Engineer: The target is a cadherin domain of human Cadherin EGF LAG seven-pass G-type receptor 3.

Target sequence: VASHYTGLVSEDAPPFTSVLQISATDRDAHANGRVQYTFQNGEDGDGDFTIEPTSGIVRTVRRLDREAVSVYELTAYAVDRGVPPLRTPVSIQVMVQDVNDNAPVF

Starting nanobody, numbered sequentially like the target: QVQLVESGGGLVQAGGSLRLSCAASGFTLSGYDMAWFRRAPGKEREFVAAIDDEDGSTFYTDSVKGRFTISRDHAKNTVSLQMNSLRPEDTAVYYCATFDDENYRRYWGQGTRVTVSA

Co-folded model of the target and the binder:
Amino acid sequence: VASHYTGLVSEDAPPFTSVLQISATDRDAHANGRVQYTFQNGEDGDGDFTIEPTSGIVRTVRRLDREAVSVYELTAYAVDRGVPPLRTPVSIQVMVQDVNDNAPVF
Amino acid sequence: QVQLVESGGGLVQAGGSLRLSCAASGFTLSGYDMAWFRRAPGKEREFVAAIDDEDGSTFYTDSVKGRFTISRDHAKNTVSLQMNSLRPEDTAVYYCATFDDENYRRYWGQGTRVTVSA
């Protein structure tokens, strides 16, 4: 069963803004749980997102426009260092928010 | 018709340099974000560098920071990637990409191959 993550990013956030961090904490992972992260072929929002291979941090590549696309569906893999390597799919949903109401209010 | 054509790839020894160029036709680059991505053998496409259309700010993936420089030349309608201190790990097909705000989609070139030998 694939993990599922949901993240938020403000529209108009600067390029390269951190959205969320995924972690494939599989109890039976090879190499003491060390994995590398990558997006599945083209499942990176058509180049609008990048993922750090070691940390799993997902970042934007450009400023996003909520009126154009308000929800992105991305697919990543956590790839372990086993032989053969195991690939665990991770579903990621990123919701683009209006710029004027992103901060919490008490 | 929007087209992006990459050039400048080739074979180079580790420690060497290459300059990639991306020529745009069918549109003017001045209003568009530009980026370079790469696909190494057996791996998925990854982000390399980007240049913002508004203020010219540049962004790089960590593994190339300090070695690669993205730039653009509005007069020639091109974007370039200067790649210095190349390593075998930089071996990949490099793709130029632009984002078209009018059609809200990214256009991709066909790629240029870079091979870095030990």

Analyst: All structures and binding effects discussed here are computed, with none measured.

Engineer: The first mutant puts G31D, Y32E, F99Y and D100I into the binder. Of the original residues, only F99 in CDR3 has a steady partner, target R62. What happens?

Analyst: It is far inferior to the starting design by the score, so the start remains our reference. No reliable binding arrangement emerges, and the loss cannot be assigned to any one substitution.

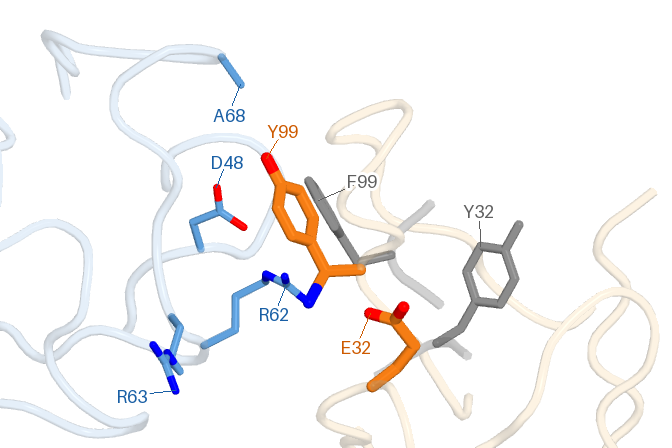
F99Y and Y32E are shown with target D48, R62, R63 and A68, with old side chains gray, new ones orange and target residues blue. In every panel, a dashed line is a polar contact in that particular model; the text counts only contacts that most of the models share.

Engineer: What about E54D, F99R, Y104N and R106K? E54 in CDR2 grazes target R63. In CDR3, Y104 lies against target R62, D65 and A68, hydrogen-bonding to R62 and the D65 backbone. Binder R106 forms a salt bridge with target D48 and hydrogen bonds to the D46 and G47 backbone, though it sits near the like-charged target R62.

Analyst: This mutant underperforms badly in silico and cannot be placed with confidence. Lysine keeps the charge at 106 but may not reproduce arginine's spread of hydrogen bonds, although the other substitutions could matter as much.

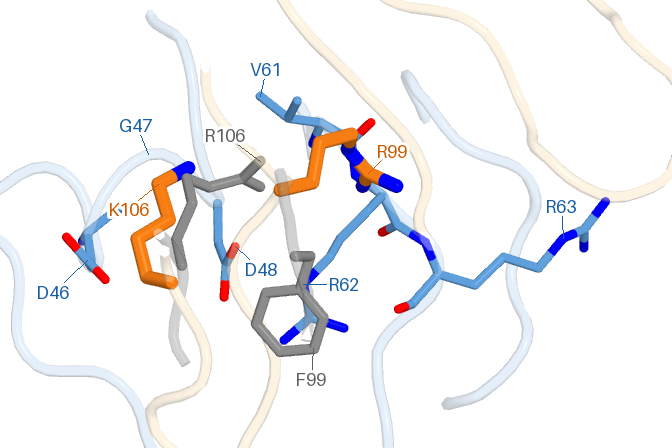
F99R and R106K are overlaid on the reference pose with target D46, G47, D48 and R62.

Engineer: Next come D33W, D52Q, Y104R and R106W. Besides the two CDR3 contacts, this changes D33 in CDR1, which brushes target R62, and D52 in CDR2, which brushes target P15 and R63.

Analyst: The set is predicted to destabilize the complex greatly, leaving its geometry uncertain. Tryptophan cannot form the salt bridge to target D48, which is one plausible cost.

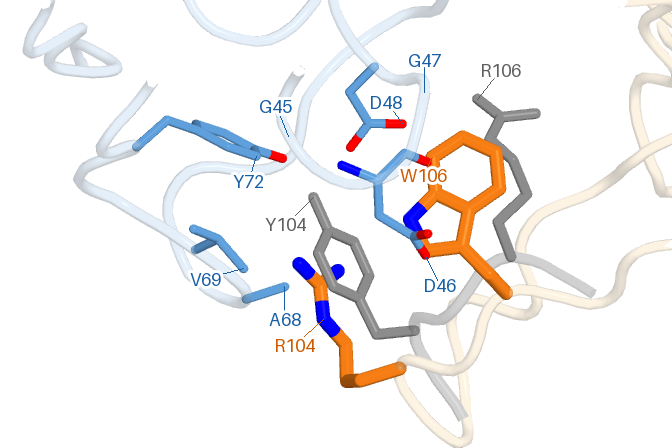
R106W and Y104R are overlaid on the reference pose with target D46, D48, A68 and Y72.

Engineer: Suppose we pair F59S with R106L. F59 in CDR2 rests on target P15 and F16, while R106 holds the target's D46 to D48 loop.

Analyst: The pair is much inferior by the score, with no dependable pose. It probably weakens two separate patches, since serine offers little nonpolar surface and leucine has no polar side-chain group.

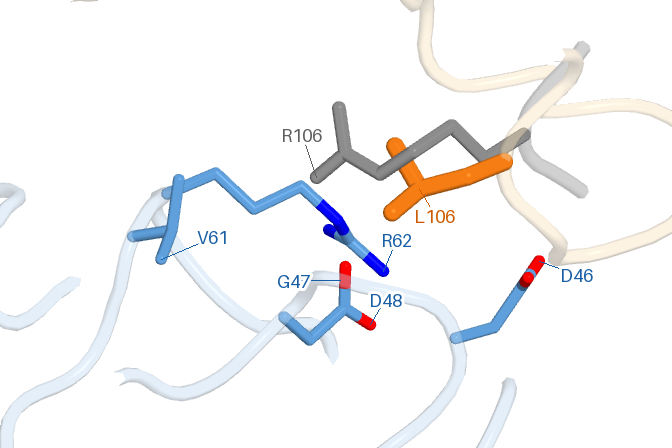
R106L is overlaid on the reference pose with target D46, G47 and D48.

Engineer: How do D53G, E54I, F99Y and D100E fare? D53 and D100 lack steady partners, E54 skims target R63, and F99 leans on target R62.

Analyst: They underperform by a wide margin in silico. The mutant's placement is unresolved, so contacts cannot explain why.

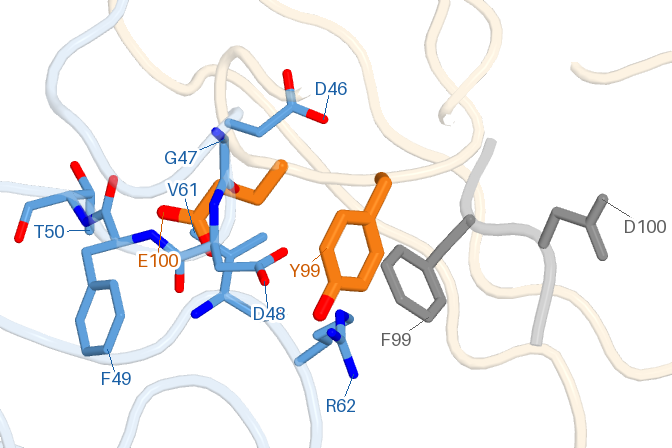
F99Y and D100E are overlaid on the reference pose with target D48, V61 and R62.

Engineer: Take D33T, D52Y, F59G and F99D. The two aspartates touch the target only lightly, whereas F59 covers target P15 and F16, and F99 meets target R62.

Analyst: A large destabilization of the complex is predicted, without a trustworthy structure. Removing two aromatic rings may cost too much packing.

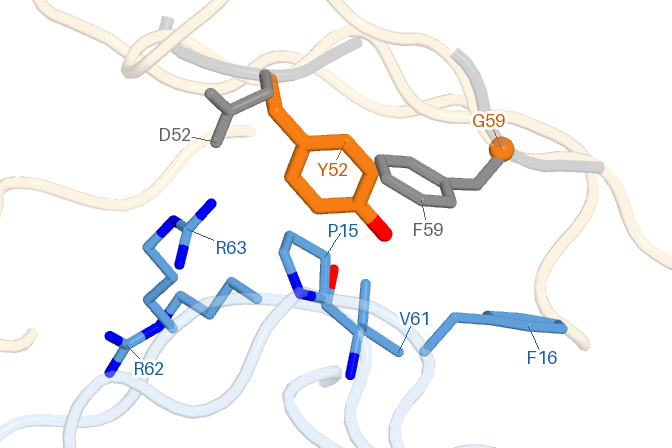
D52Y and F59G are overlaid on the reference pose with target P15, F16 and R63.

Engineer: And F99Q alone, replacing the ring against target R62?

Analyst: That is far inferior by the score, and no clear pose survives. An aromatic face can lie along arginine's flat, charged end, and flexible glutamine is presumably a poor substitute.

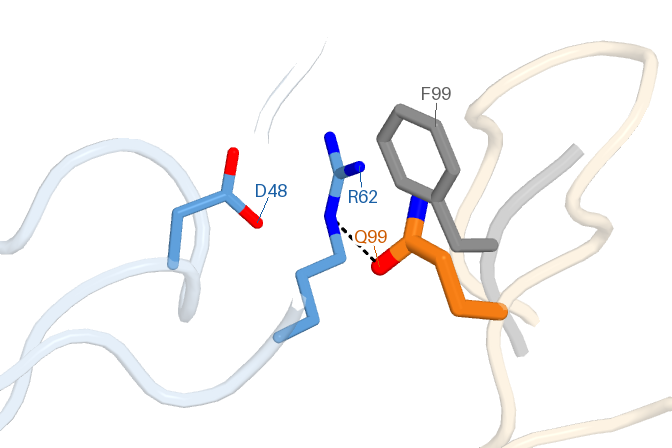
F99Q is shown with target D48 and R62.

Engineer: Another mutant combines D52Y, F59I, Y104L and R106P. That covers both CDR2 contacts with target P15, plus the CDR3 hydrogen bonds around target R62 and D46.

Analyst: In silico it underperforms severely, with no settled position on the target. Neither leucine nor proline can make those side-chain hydrogen bonds, and proline might also distort CDR3.

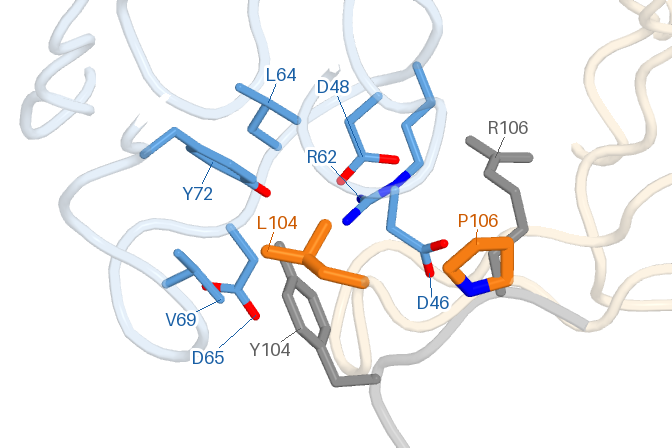
Y104L and R106P are overlaid on the reference pose with target D46, D48, R62 and D65.

Engineer: What of D33Q, F59Q, F99Y and R106M? D33 and F99 adjoin target R62, F59 sits on target P15 and F16, and R106 pairs with target D48.

Analyst: Together they are predicted to destabilize the complex strongly. The new contacts are uncertain, but losing the ring at 59 and the charge at 106 could both contribute.

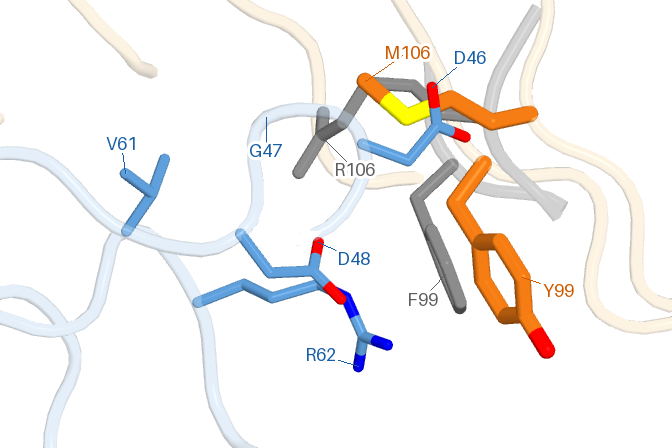
R106M and F99Y are overlaid on the reference pose with target D46, D48 and R62.

Engineer: Y104F removes just the hydroxyl from the residue that hydrogen-bonds to target R62 and the D65 backbone. What does that do?

Analyst: It underperforms heavily in silico and yields no convincing pose. This suggests that a polar tip matters at 104 and that the ring alone is insufficient.

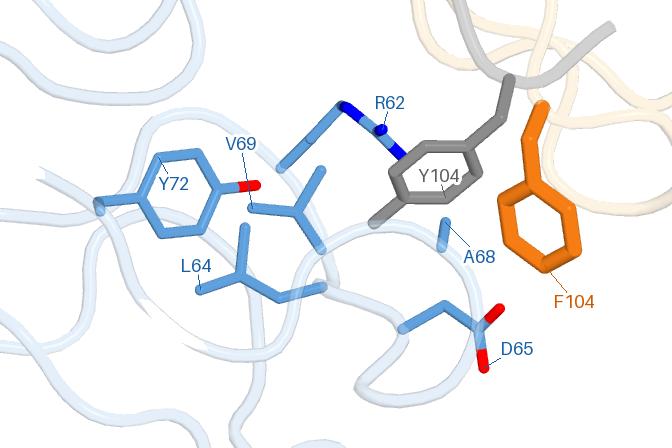
Y104F is shown with target R62, D65 and A68.

Engineer: Now consider D101K with Y104K, both in CDR3. D101 has no lasting contact, and Y104 lies against target R62, D65 and A68.

Analyst: This mutant is superior by the score and becomes the reference. K104 forms a salt bridge with target D65 and still touches A68, while K101 has no steady partner. Binder D33 now packs against target R62, and framework E44 loses its packing on target N41. Lysine may supply the polar tip in another form, and the added positive charge may suit this acidic stretch of the target, but the two substitutions cannot be separated.

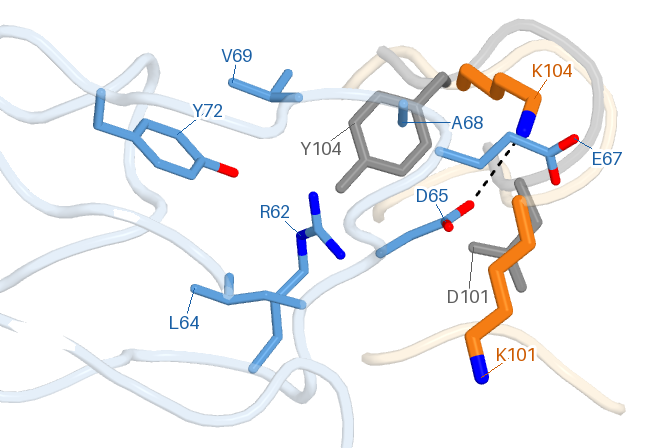
Y104K and D101K are shown with target R62, D65, E67 and A68.

Engineer: On that background we add L29V in CDR1 and F99Y, D100I and N103R in CDR3. Only F99 has a regular contact, with target R62.

Analyst: The combination outperforms the reference in silico, and all four carry forward. Y99 keeps a ring against target R62, and the others make no steady contact, so the interface does not explain the gain. F99Y and D100I also appear in the first mutant, which shows how little a group's result says about each member.

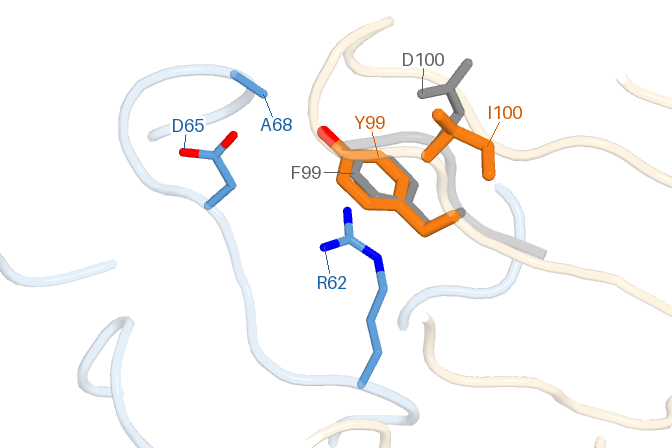
F99Y and D100I are shown with target R62, D65 and A68.

Engineer: What about D33G and R106N? D33 now rests on target R62, and R106 still engages target D46, G47 and D48.

Analyst: By the score this is far inferior, and its binding mode is unclear. Asparagine is short and neutral, so it probably cannot hold the acidic loop, while glycine removes the side chain at 33.

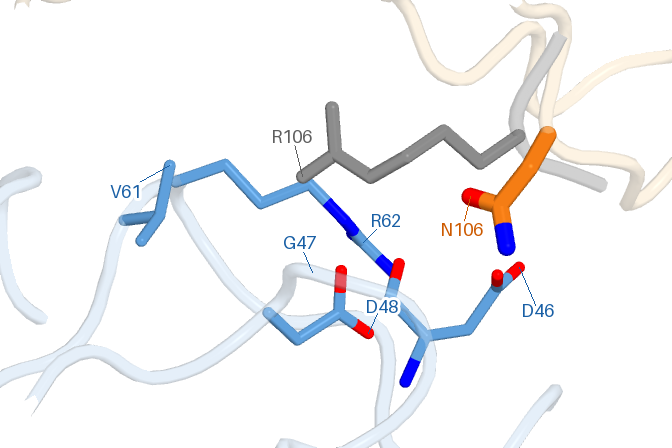
R106N is overlaid on the reference pose with target D46, G47 and D48.

Engineer: Then F59Y and Y99R, changing the ring on target P15 and F16 and the ring on target R62?

Analyst: The mutant underperforms in silico, so neither is kept. Y59 retains the same partners. R99 gains a salt bridge to target D48 but lies against target R62, bringing two positive charges together. Binder R106 adds a backbone hydrogen bond to target D46, while framework W108 loses its packing on target G47. Repulsion and the missing ring at 99 may outweigh the gains, though F59Y could also contribute.

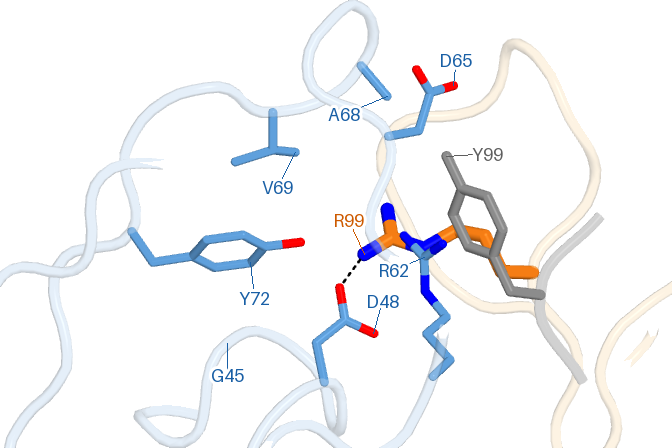
Y99R is shown with target D48, R62 and D65.

Engineer: A35M lengthens a CDR1 side chain that only just reaches target V61. How does it compare?

Analyst: It is predicted to destabilize the complex, and the reference stands. M35 packs against target V61 and R62, binder D33 gains contacts with target P15 and the R63 backbone, and Y99 hydrogen-bonds to target D65. However, binder E44 and K104 lose their packing on target F39 and A68 respectively, and W108 loses its hydrogen bond to target D46. Extra bulk here may shift the binder at the expense of contacts elsewhere.

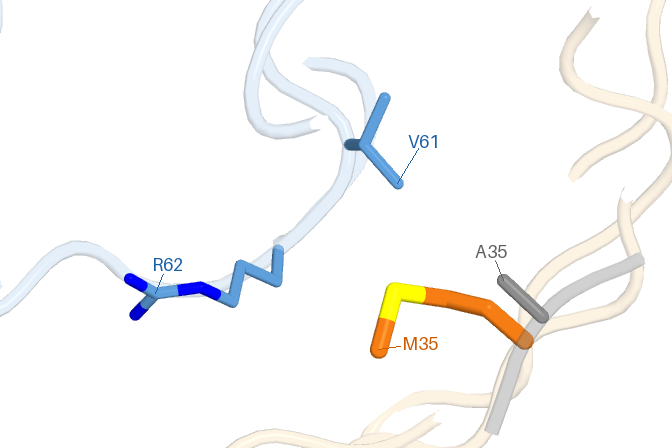
A35M is shown with target V61 and R62.

Engineer: And D33A with R106H, at the positions touching target R62 and the D46 to D48 loop?

Analyst: That underperforms sharply in silico, with no credible pose. Histidine is shorter than arginine and mostly uncharged, so it likely gives up the salt bridge, though the effect of D33A is mixed in.

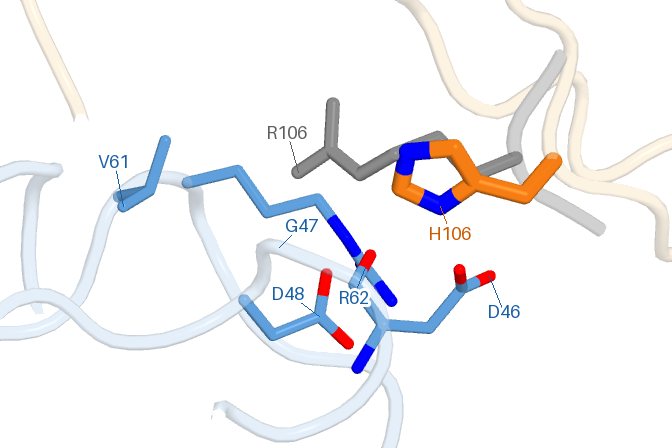
R106H is overlaid on the reference pose with target D46, G47 and D48.

Engineer: Consider A50I, F59Y, Y99L and R106N. A50 in CDR2 grazes target V61, F59 meets target P15 and F16, Y99 meets target R62, and R106 binds the acidic loop.

Analyst: The result is greatly inferior by the score, and the binder's placement is doubtful. Losing both the ring at 99 and the arginine at 106 is a reasonable explanation.

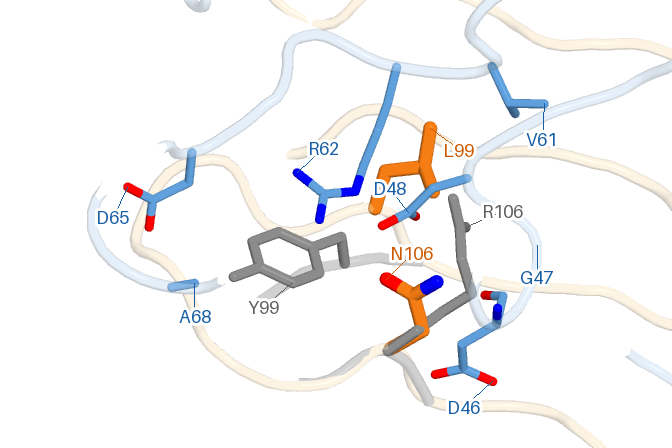
R106N and Y99L are overlaid on the reference pose with target D46, D48, R62 and D65.

Engineer: What does D53G do by itself? In the reference, this CDR2 aspartate makes only glancing contact with target R63.

Analyst: It is predicted to stabilize the complex and is kept. G53 itself still hardly touches target R63, but binder D33 gains a salt bridge to that arginine, a hydrogen bond to its backbone and packing on target P15. Binder E44, K104 and R106 lose packing on target F39, A68 and D46 respectively. Glycine may let CDR2 relax, or ease crowding among the binder's acidic side chains, so that D33 engages more fully.

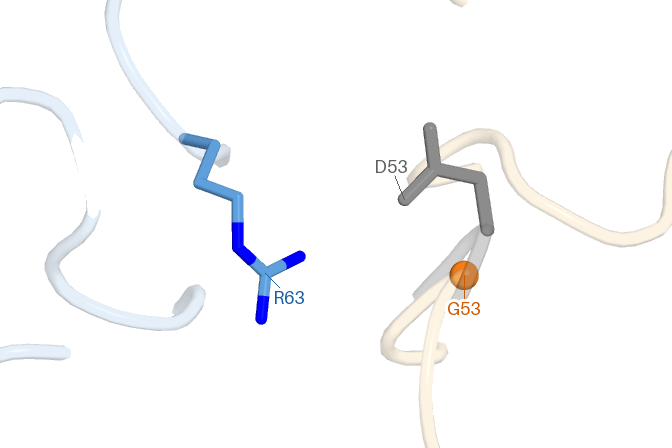
D53G is shown with target R63.

Engineer: Which design comes out best overall?

Analyst: The one carrying L29V, D53G, F99Y, D100I, D101K, N103R and Y104K. It is far superior to the start by the score, and its interface is predicted with confidence.

Final sequence: QVQLVESGGGLVQAGGSLRLSCAASGFTVSGYDMAWFRRAPGKEREFVAAIDGEDGSTFYTDSVKGRFTISRDHAKNTVSLQMNSLRPEDTAVYYCATYIKERKRRYWGQGTRVTVSA

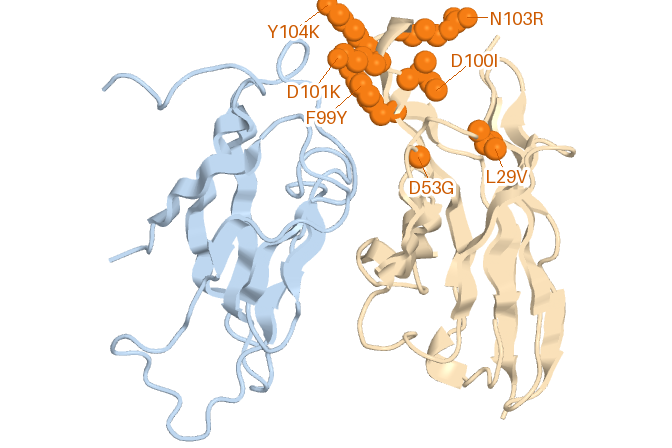
The whole final complex is shown with the target pale blue, the binder pale orange and the side chains that differ from the start as orange spheres.

Engineer: So what does this target want from a binder?

Analyst: The predictions favor matching its charges patch by patch. Target R63 takes acidic side chains, with binder D33, D52 and E54 all forming salt bridges to it, and glycine is preferred to aspartate at 53. The target's acidic stretch suits lysines: in the final model, K101 touches target D65 and K104 pairs with target E67. The target's D46 to D48 loop appears to want arginine at 106, since every mutant replacing it fares much worse, although none changes it alone.

They also favor aromatic packing, with phenylalanine or tyrosine at 99 against target R62, and F59 on target P15 and F16. The unchanged framework contributes too. Binder F37, F47 and W108 together cover target F16, G47, T50 and V61, while binder R45 pairs with target D44.

The predictions argue against removing the ring at 99, putting a purely nonpolar side chain at 104, or adding methionine's bulk at 35, even though it creates new contacts.